Side-chain replacements in an antibody Fv designed against a bacterial mannitol repressor

Target, mannitol repressor (residues unprefixed): MDDNPKIDIFSKFLKEFQDKTDRGASIMAGSMLDEKLKTILYDFPIDCKQTKDLIDGYGAPIGTFSSRLNLAFSLGLISEYEFQDCNTIRKIRNDFAHKFELDFSFEDQKIKSLCWNLNAPTPGDKETFKNKPRQLFVNGVTMLNANWLYREESVSKRKLERPDWQDITWRTRE

Starting Fv (heavy chain H: and light chain L:, each numbered sequentially): VH: EVQLVQSGAEVKKPGASVKVSCKASGFTDTKQDFHWVRQRPGQGLEWIGWIRPEDGKTMFDPKFQGKARITVDASISTAYLELSRLRSDDTAVYYCSRFNLDYWGQGTLVTVSS VL: AVVMTQTPLSLPVTLGQPASISCKSSQSLLSIRDILNLNWFQQRPGQSPKRLIYLLALRDSGVPDRFSGSGSGTDFTLKISRVEAEDLGVYYCWQNLPSGSTFGQGTKLEIK

The predicted pose of the binder on its target:
């Protein structure tokens, strides 16, 4: 358990992520967070075929970013702040996915407002990030990625077990 | 706009004490730590310590423990660094900063000479 | 206490060429609770230090993309892909743990 495949992956993600276009960054962030939610969700319920069928694959009931986010929160696997910020990031990604304009960017007024409302702690006084929505977005995604770096290990320690449910049996007469 | 404005240069004799101030203005989070950092002539940066304004808790690098005292007056958003028993090798620029050192004061030169 | 060891302490460079600065910590800097464990600072001659990289690899506002940070739990690197004249100065790594903070010794980036 050295350091450090997880740290290495984290830093490589940040290098690539920072250099994306605004649209590319929003899509990359959504995909990464969705995949992390899937991983977190696998580590809590009983390991069985029914769990895999619910969470993963085409048409799975808990197979979308939104459904995974809601379930992870409902099971207490992520915090209120993590839920709120992840949901905000999902909305931003959706806006970038649906806007056809080639110059659509983080300078869009709605996007700026969503970024300002992110709850992630900033690496300085928040006032210094006024009118820097791309930086707020990158910071918010990074803080979630960092918070969740080892989350699956924490969650797996509380993995559910199937109790030994007693069956009713009938006693024969003597 | 955020600012950290430090008090002016000081000239002191060995054995004296000095108190440097750092006034913060324009910050939205007034509860964040103040940090002090020293830089002797031609040398690198040395972290001295921090103070948390909310409760006055401090933390110091071991080599400044007992030498430095950090205080804050939250009513005027001002932190202070006090150095005692000054020696010639305490001659340095003393910087204040906040958070994870995201913004730095202009520095205060303290000269200790006989 | 955590010791941060920078190498080299002096790095002569030719403009336009890459540069790499190493920082080693005496203990792992990554914990779930200490997200901002490693930072890099730049100090140009006659100026106050300025934060360049935070959280291992995030560039601060206005930092050109020729700067990149990376690392593993004890070994950290700052790279400049093509050195420009404005990059000359001294670079510091800095760790911030609940037990206290430490700067590396500094690396002076200077013309060969």
């Amino acid at each position: 358990m050295d350091d450090n495949p997880k740290i290495d992956i984290f830093s490589k993600f940040l290098k690539e992520f920072q250099d994306k276009t605004d649209r590319g960054a929003s899509i990359m962030a959504g995909s990464m967070l969705d995949e992390k939610l899937k991983t977190i969700l696998y580590d809590f319920p009983i390991d069985c075929k029914q769990t895999k069928d619910l969470i993963d694959g085409y048409g799975a009931p808990i197979g979308t970013f939104s459904s995974r986010l809601n379930l992870a929160f409902s099971l207490g696997l992520i915090s209120e702040y993590e839920f709120q910020d992840c949901n905000t990031i999902r909305k931003i990604r959706n806006d970038f996915a649906h806007k056809f304009e080639l110059d659509f960017s983080f300078e869009d007024q709605k996007i700026k407002s969503l970024c300002w409302n992110l709850n992630a702690p900033t690496p300085g006084d928040k006032e210094t990030f006024k009118n820097k929505p791309r930086q707020l977005f990158v910071n918010g995604v990074t803080m979630l990625n960092a918070n969740w770096l080892y989350r699956e290990e924490s969650v797996s320690k509380r993995k559910l077990e199937r109790p030994d449910w007693q069956d009713i049996t009938w006693r024969t007469r003597e | 706009e955020v600012q950290l404005v430090q008090s002016g240069a000081e000239v002191k004799k060995p054995g004296a004490s000095v108190k440097v101030s750092c006034k913060a203005s324009g910050f939205t989070d007034t509860k964040q730590d103040f940090h002090w950092v020293r830089q002797r002539p031609g040398q690198g940066l040395e972290w001295i310590g921090w103070i948390r304004p909310e409760d006055g808790k401090t933390m110091f690098d071991p080599k400044f423990q007992g030498k430095a005292r950090i205080t804050v007056d939250a009513s005027i958003s001002t932190a202070y660094l006090e150095l005692s028993r000054l020696r010639s090798d305490d001659t340095a620029v003393y910087y204040c900063s906040r958070f994870n050192l995201d913004y730095w004061g202009q520095g205060t030169l303290v000269t200790v000479s006989s | 206490a955590v010791v941060m060891t920078q190498t080299p302490l002096s790095l002569p460079v030719t403009l336009g060429q890459p540069a790499s600065i190493s920082c080693k910590s005496s203990q792992s800097l990554l914990s779930i609770r200490d997200i901002l464990n490693l930072n890099w600072f730049q100090q140009r001659p006659g100026q106050s230090p300025k934060r360049l990289i935070y959280l291992l690899a995030l560039r601060d506002s206005g930092v050109p993309d020729r700067f990149s940070g990376s690392g593993s739990g004890t070994d950290f690197t700052l790279k400049i892909s093509r050195v420009e004249a404005e990059d000359l100065g001294v670079y510091y790594c800095w760790q911030n743990l609940p037990s206290g903070s430490t700067f590396g010794q500094g690396t002076k980036l200077e013309i060969k």

All structures and binding outcomes here are computational predictions, and none comes from an assay.

1. L:Asn37Arg replaces a CDR-L1 residue that has no stable contact with the target. With this replacement, the Fv is predicted to bind about as strongly. The arginine also finds no partner, which probably explains the indifference. The starting Fv remains the parent.

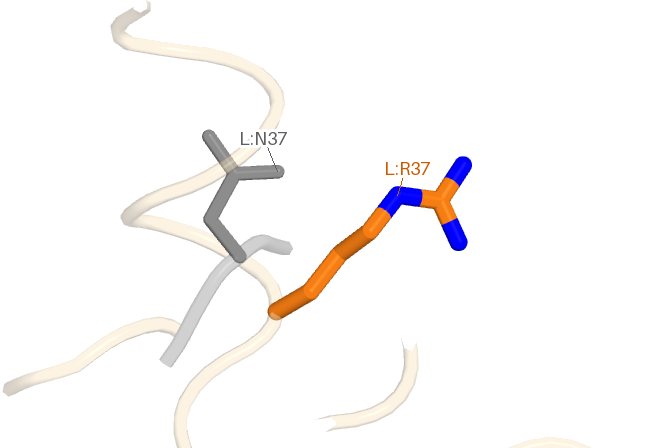
L:Asn37Arg, with the old side chain gray and the new one orange; target residues, blue elsewhere, are too distant to be drawn. Dashes in these pictures mark polar contacts in a single prediction; some don't hold up in repeat predictions, and the text doesn't count them.

2. L:Leu58Asn/L:Arg59Tyr alters CDR-L2, where the leucine lies against Leu14, Gln18, Val138 and Thr142. The arginine forms a salt bridge with Asp19 and a backbone hydrogen bond to Gln18. The variant suffers a large loss of predicted affinity and is discarded. The asparagine only grazes Val138 and Thr142, while the tyrosine rests on Gln18 without either polar interaction. A polar amide in a largely apolar patch, a bulky uncharged ring beside Asp19, or both could be responsible.

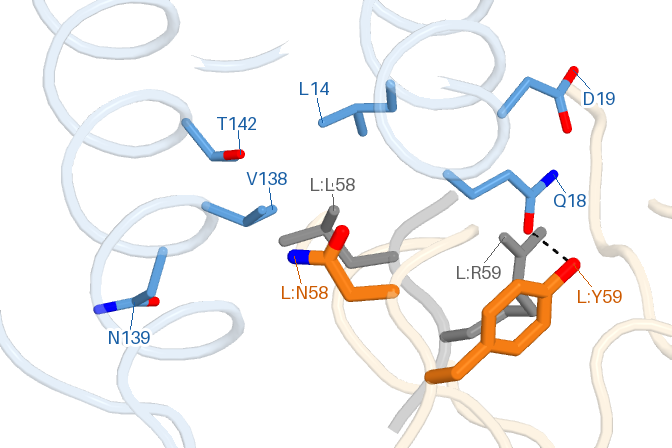
L:Leu58Asn/L:Arg59Tyr with Leu14, Gln18, Asp19, Val138 and Thr142.

3. H:Phe99Val shrinks a CDR-H3 residue that rests on Gly124. Versus the parent, the variant is probably an equally good binder, and it is not retained. Valine still reaches Gly124, suggesting that a ring is unnecessary. H:Tyr103 takes over from H:Asp102 in contacting Gly124 and the Asp125 backbone.

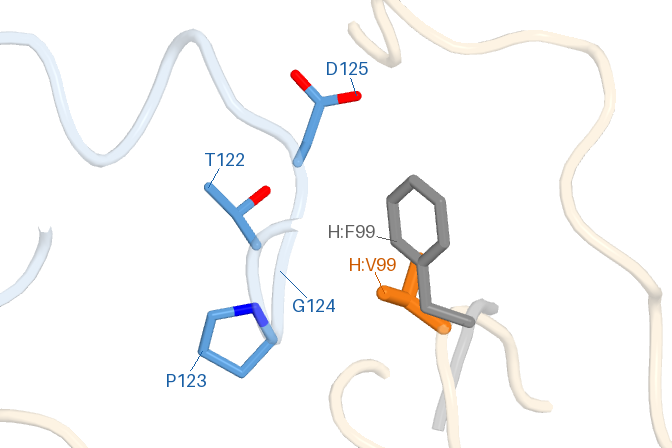
H:Phe99Val beside the target stretch from Thr122 to Asp125.

4. H:Phe27Gly/L:Ile35His removes a CDR-H1 ring that lies against Asp125 and replaces a CDR-L1 residue with no stable contact. The variant should bind about as tightly as the parent, which is kept. Glycine only brushes Asp125 and Glu127, whereas histidine reaches Ile7. Either both changes matter little or they offset each other.

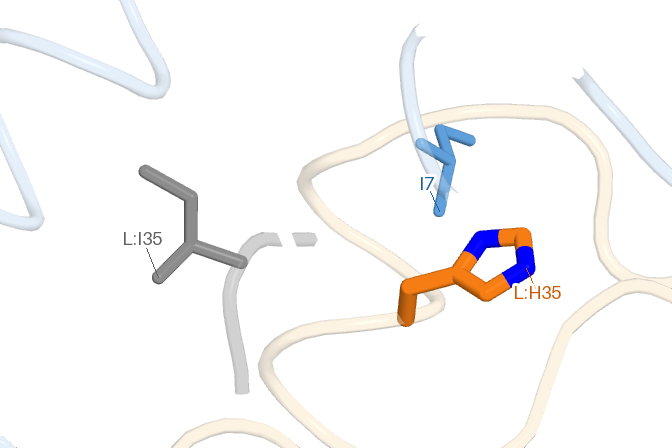
L:Ile35His near Ile7, with the old binder superposed on the new pose.

5. H:Thr28Leu/H:Asp29Ser changes CDR-H1 residues whose backbones both hydrogen-bond to Asp125, with the threonine adding a further bond. So edited, the Fv is expected to bind less strongly, and the parent stands. Neither new residue holds the target, and H:Phe27 also loses Asp125. The loop appears to have disengaged, at a cost that a new salt bridge from H:Arg98 to Asp125 does not repay.

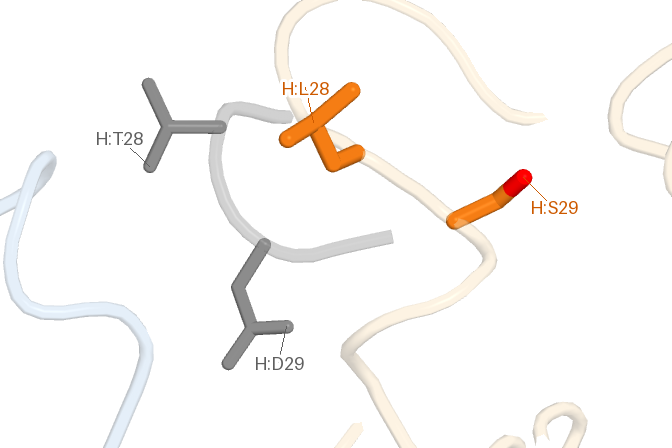
H:Thr28Leu/H:Asp29Ser, with the old binder superposed on the new pose and no target residue near enough to draw.

6. H:Asp102Glu lengthens a CDR-H3 residue that contacts Gly124 and hydrogen-bonds to the Asp125 backbone. The variant gains predicted affinity and becomes the parent. Glutamate merely skims Pro123, H:Tyr103 assumes the former contacts, and L:Tyr54 gains a hydrogen bond to Asn139. The benefit is probably indirect, although the handover to H:Tyr103 alone seems insufficient, having also occurred in variant 3.

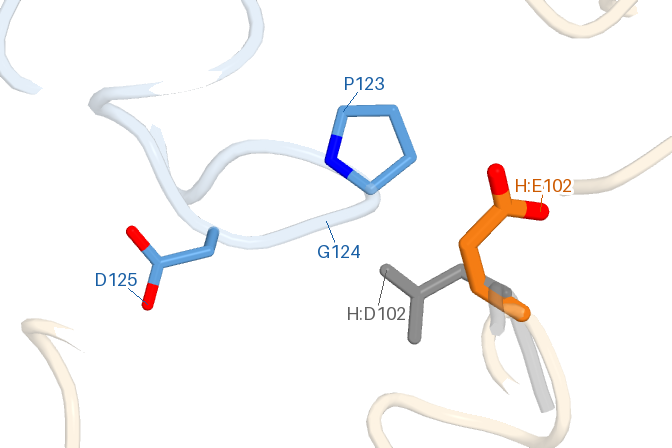
H:Asp102Glu with Pro123, Gly124 and Asp125.

7. L:Asp60Asn neutralizes a CDR-L2 residue in only marginal contact with Pro123 and Gln135. The variant probably binds as well as the parent and is not adopted. Asparagine stays loosely near Gln135, and L:Leu55 loses contact with Thr142. The charge at position 60 seems to contribute little.

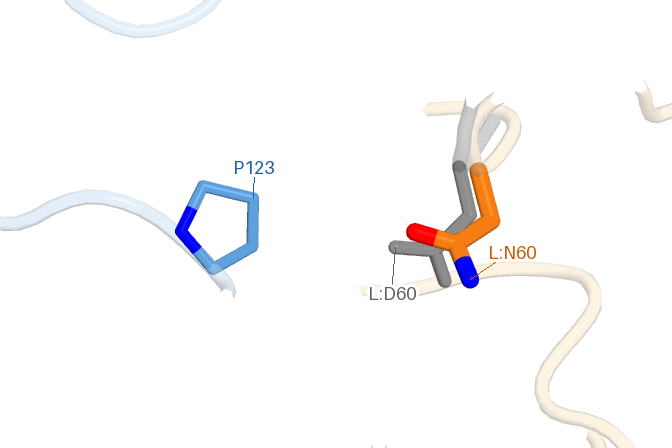
L:Asp60Asn near Pro123.

8. H:Phe27Asp/H:Tyr103Asn/L:Leu36Ser replaces three large side chains. The phenylalanine lies on Asp125, the tyrosine contacts Gly124 and bonds to the Asp125 backbone, and the CDR-L1 leucine touches Phe10. The variant should bind far less tightly than the parent and is dropped. Asparagine and serine lose the target, and the new aspartate sits near Asp125, which loses its bonds to the backbones of H:Thr28 and H:Asp29. Since glycine was tolerated at H:27, charge repulsion is a likelier cause than loss of that ring, though the other replacements may contribute.

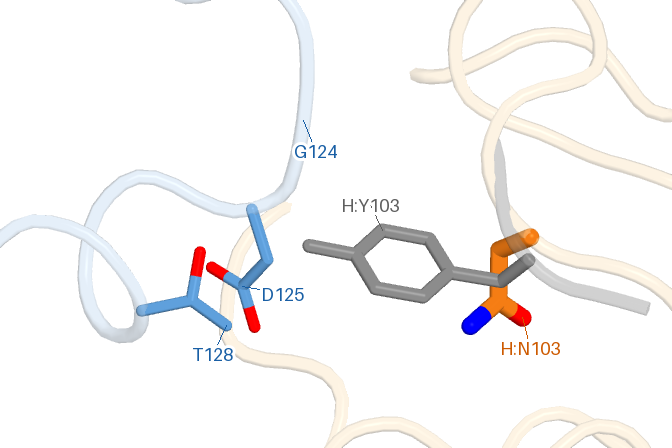
H:Tyr103Asn with Gly124, Asp125 and Thr128.

9. L:Leu36Gly/L:Leu58Gly removes the side chains that meet Phe10 and the Leu14, Gln18 and Thr142 patch, respectively. With both replacements, the Fv is predicted to bind about as strongly, and the parent is unchanged. L:Gly36 makes no stable contact, and L:Gly58 only grazes Leu14 and Gln18. A new backbone hydrogen bond from L:Leu30 to Tyr150 may compensate. Lost leucine packing alone is therefore an unlikely explanation for variant 2.

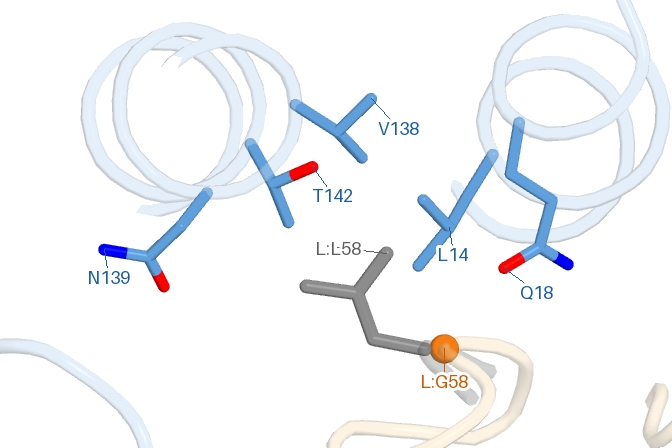
L:Leu58Gly with Leu14, Gln18, Val138 and Thr142.

10. H:Gln32Asp/L:Pro98Glu introduces acids in CDR-H1 and CDR-L3, at positions without stable target contacts. The variant gains computed affinity and becomes the parent. Neither acid engages the target, although the L:Arg59 backbone now hydrogen-bonds to Gln135. The contacts do not readily explain the gain, and neither replacement can be credited separately.

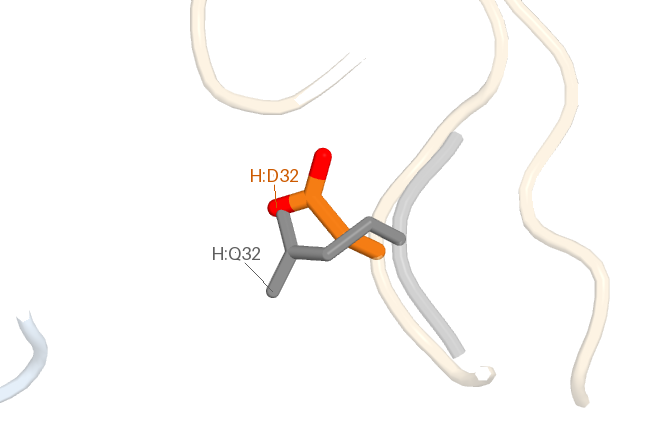
H:Gln32Asp, with no target residue close enough to be drawn.

11. H:Glu102Val/L:Leu55Trp/L:Ser61Thr changes the glutamate that skims Pro123, the CDR-L2 leucine on Thr142, and the CDR-L2 serine that hydrogen-bonds to Lys132. Versus the parent, the variant is probably the stronger binder, and all three replacements are carried forward. Tryptophan spreads across Pro121, Asn139, Thr142 and Met143, and L:Tyr54 adds a hydrogen bond to Gln135. Valine remains peripheral, and threonine touches Lys132 without the bond. The broad indole plausibly fills this surface better than leucine, but its effect is not isolated.

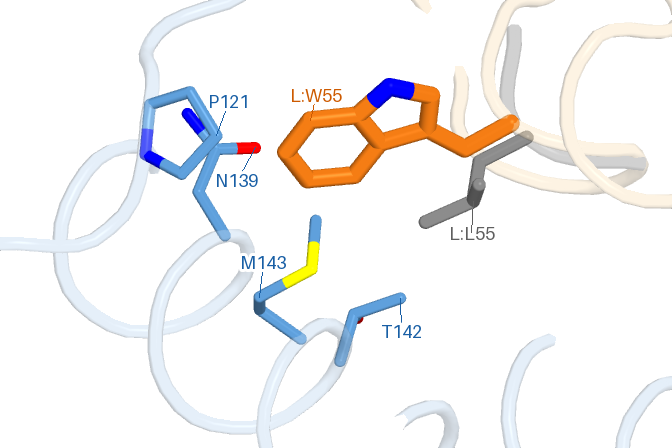
L:Leu55Trp with Pro121, Asn139, Thr142 and Met143.

12. L:Tyr54Asp replaces a framework tyrosine that rests on Pro123 and hydrogen-bonds to Gln135 and Asn139. The variant should bind less tightly than the parent, so the tyrosine stays. Aspartate hardly reaches Pro123 and makes neither bond. L:Arg51 loses its bond to the Pro123 backbone, and L:Trp55 leaves Pro121 and Asn139. A short acid apparently cannot substitute for a ring that covers proline while presenting a hydroxyl to nearby amides.

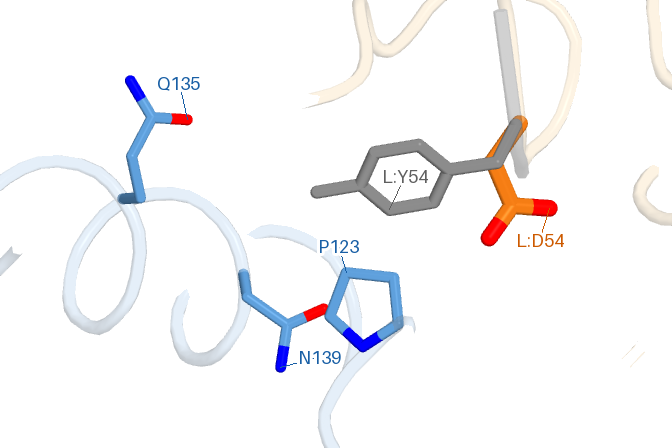
L:Tyr54Asp with Pro123, Gln135 and Asn139.

13. H:Thr28Glu/H:Val102Leu/L:Arg59Lys alters the threonine that bonds to Asp125 and touches Glu127, the peripheral valine, and the arginine that engages Gln18, Asp19 and Gln135. So edited, the Fv is expected to bind about as strongly, and the parent is kept. Glutamate preserves the backbone bond to Asp125, leucine stays peripheral, and lysine keeps only the backbone bond to Gln18. These backbone bonds may matter more than the side-chain interactions lost, including the Asp19 salt bridge.

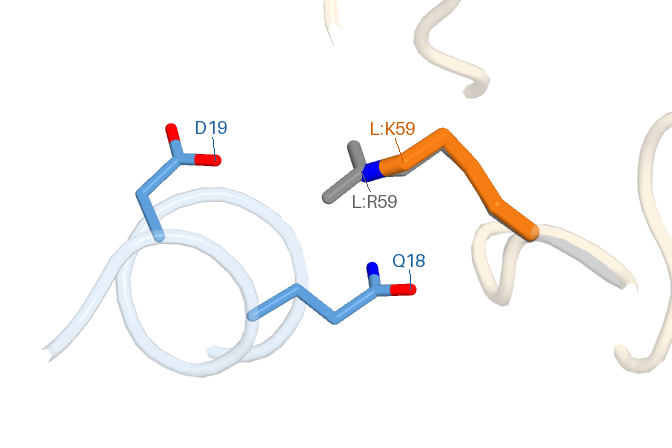
L:Arg59Lys with Gln18 and Asp19.

14. L:Trp55Leu/L:Leu56Ile removes the indole spanning Pro121, Asn139, Thr142 and Met143 and changes its neighbor, which touches Phe10. The variant loses predicted affinity and is set aside. Both new residues make only glancing contacts, and the hydrogen bonds from L:Tyr54 to Gln135 and Asn139 disappear, as does that from L:Arg59 to Gln135. Loss of the indole probably loosens this region, though isoleucine may share the blame.

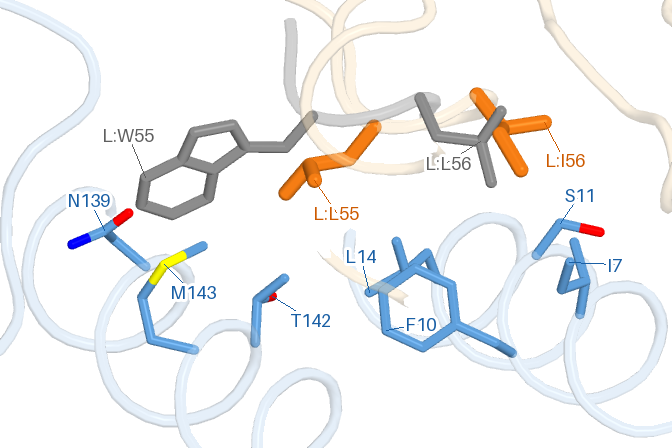
L:Trp55Leu/L:Leu56Ile with Ile7, Phe10, Ser11, Leu14, Asn139, Thr142 and Met143.

15. H:Arg52Asn/L:Trp55Leu/L:Asn96Pro removes the same indole and replaces CDR-H2 and CDR-L3 residues that have no stable target contact. Versus the parent, the variant is probably the weaker binder, and it is not retained. Asparagine and proline stay clear of the target, leucine again makes only glancing contacts, and the same hydrogen bonds vanish. This recurrence with different accompanying replacements points to the tryptophan as the common cause.

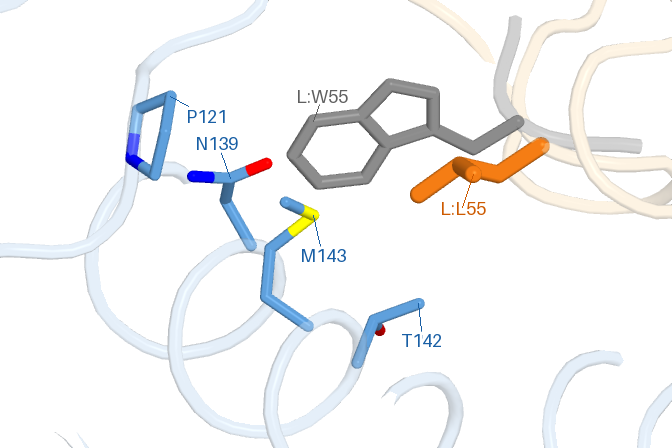
L:Trp55Leu with Pro121, Asn139, Thr142 and Met143.

The best design overall is variant 11, which is predicted to bind far more strongly than the starting Fv, with a confidently modelled interface. It differs from the start by H:Gln32Asp/H:Asp102Val/L:Leu55Trp/L:Ser61Thr/L:Pro98Glu.

Final Fv: VH: EVQLVQSGAEVKKPGASVKVSCKASGFTDTKDDFHWVRQRPGQGLEWIGWIRPEDGKTMFDPKFQGKARITVDASISTAYLELSRLRSDDTAVYYCSRFNLVYWGQGTLVTVSS VL: AVVMTQTPLSLPVTLGQPASISCKSSQSLLSIRDILNLNWFQQRPGQSPKRLIYWLALRDTGVPDRFSGSGSGTDFTLKISRVEAEDLGVYYCWQNLESGSTFGQGTKLEIK

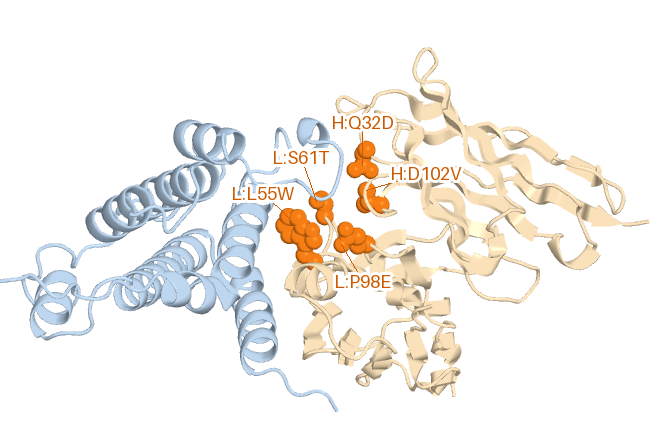
The final complex, with the target pale blue, the binder pale orange and the side chains that differ from the start as orange spheres.

The predictions favor a binder that holds two adjoining regions of this target. On the helical face, CDR-L2 and its neighboring framework carry the interface. The preferred residues are a tyrosine at L:54, covering Pro123 and bonding to Gln135 and Asn139, and a broad tryptophan at L:55, reaching Pro121, Thr142 and Met143. Leucine or glycine is tolerated at L:58, and arginine or lysine at L:59, with the backbone bond to Gln18 preserved. On the Pro123 to Asp125 loop, the predictions favor backbone hydrogen bonds from H:28 and H:29, together with a tyrosine at H:103. Position H:102 can remain peripheral and accepts glutamate, valine or leucine.

The predictions disfavor a short acid at L:54, a return to leucine at L:55, and the asparagine and tyrosine pair at L:58 and L:59. They also argue against changes that pull CDR-H1 away from Asp125, with an acid at H:27 a likely example.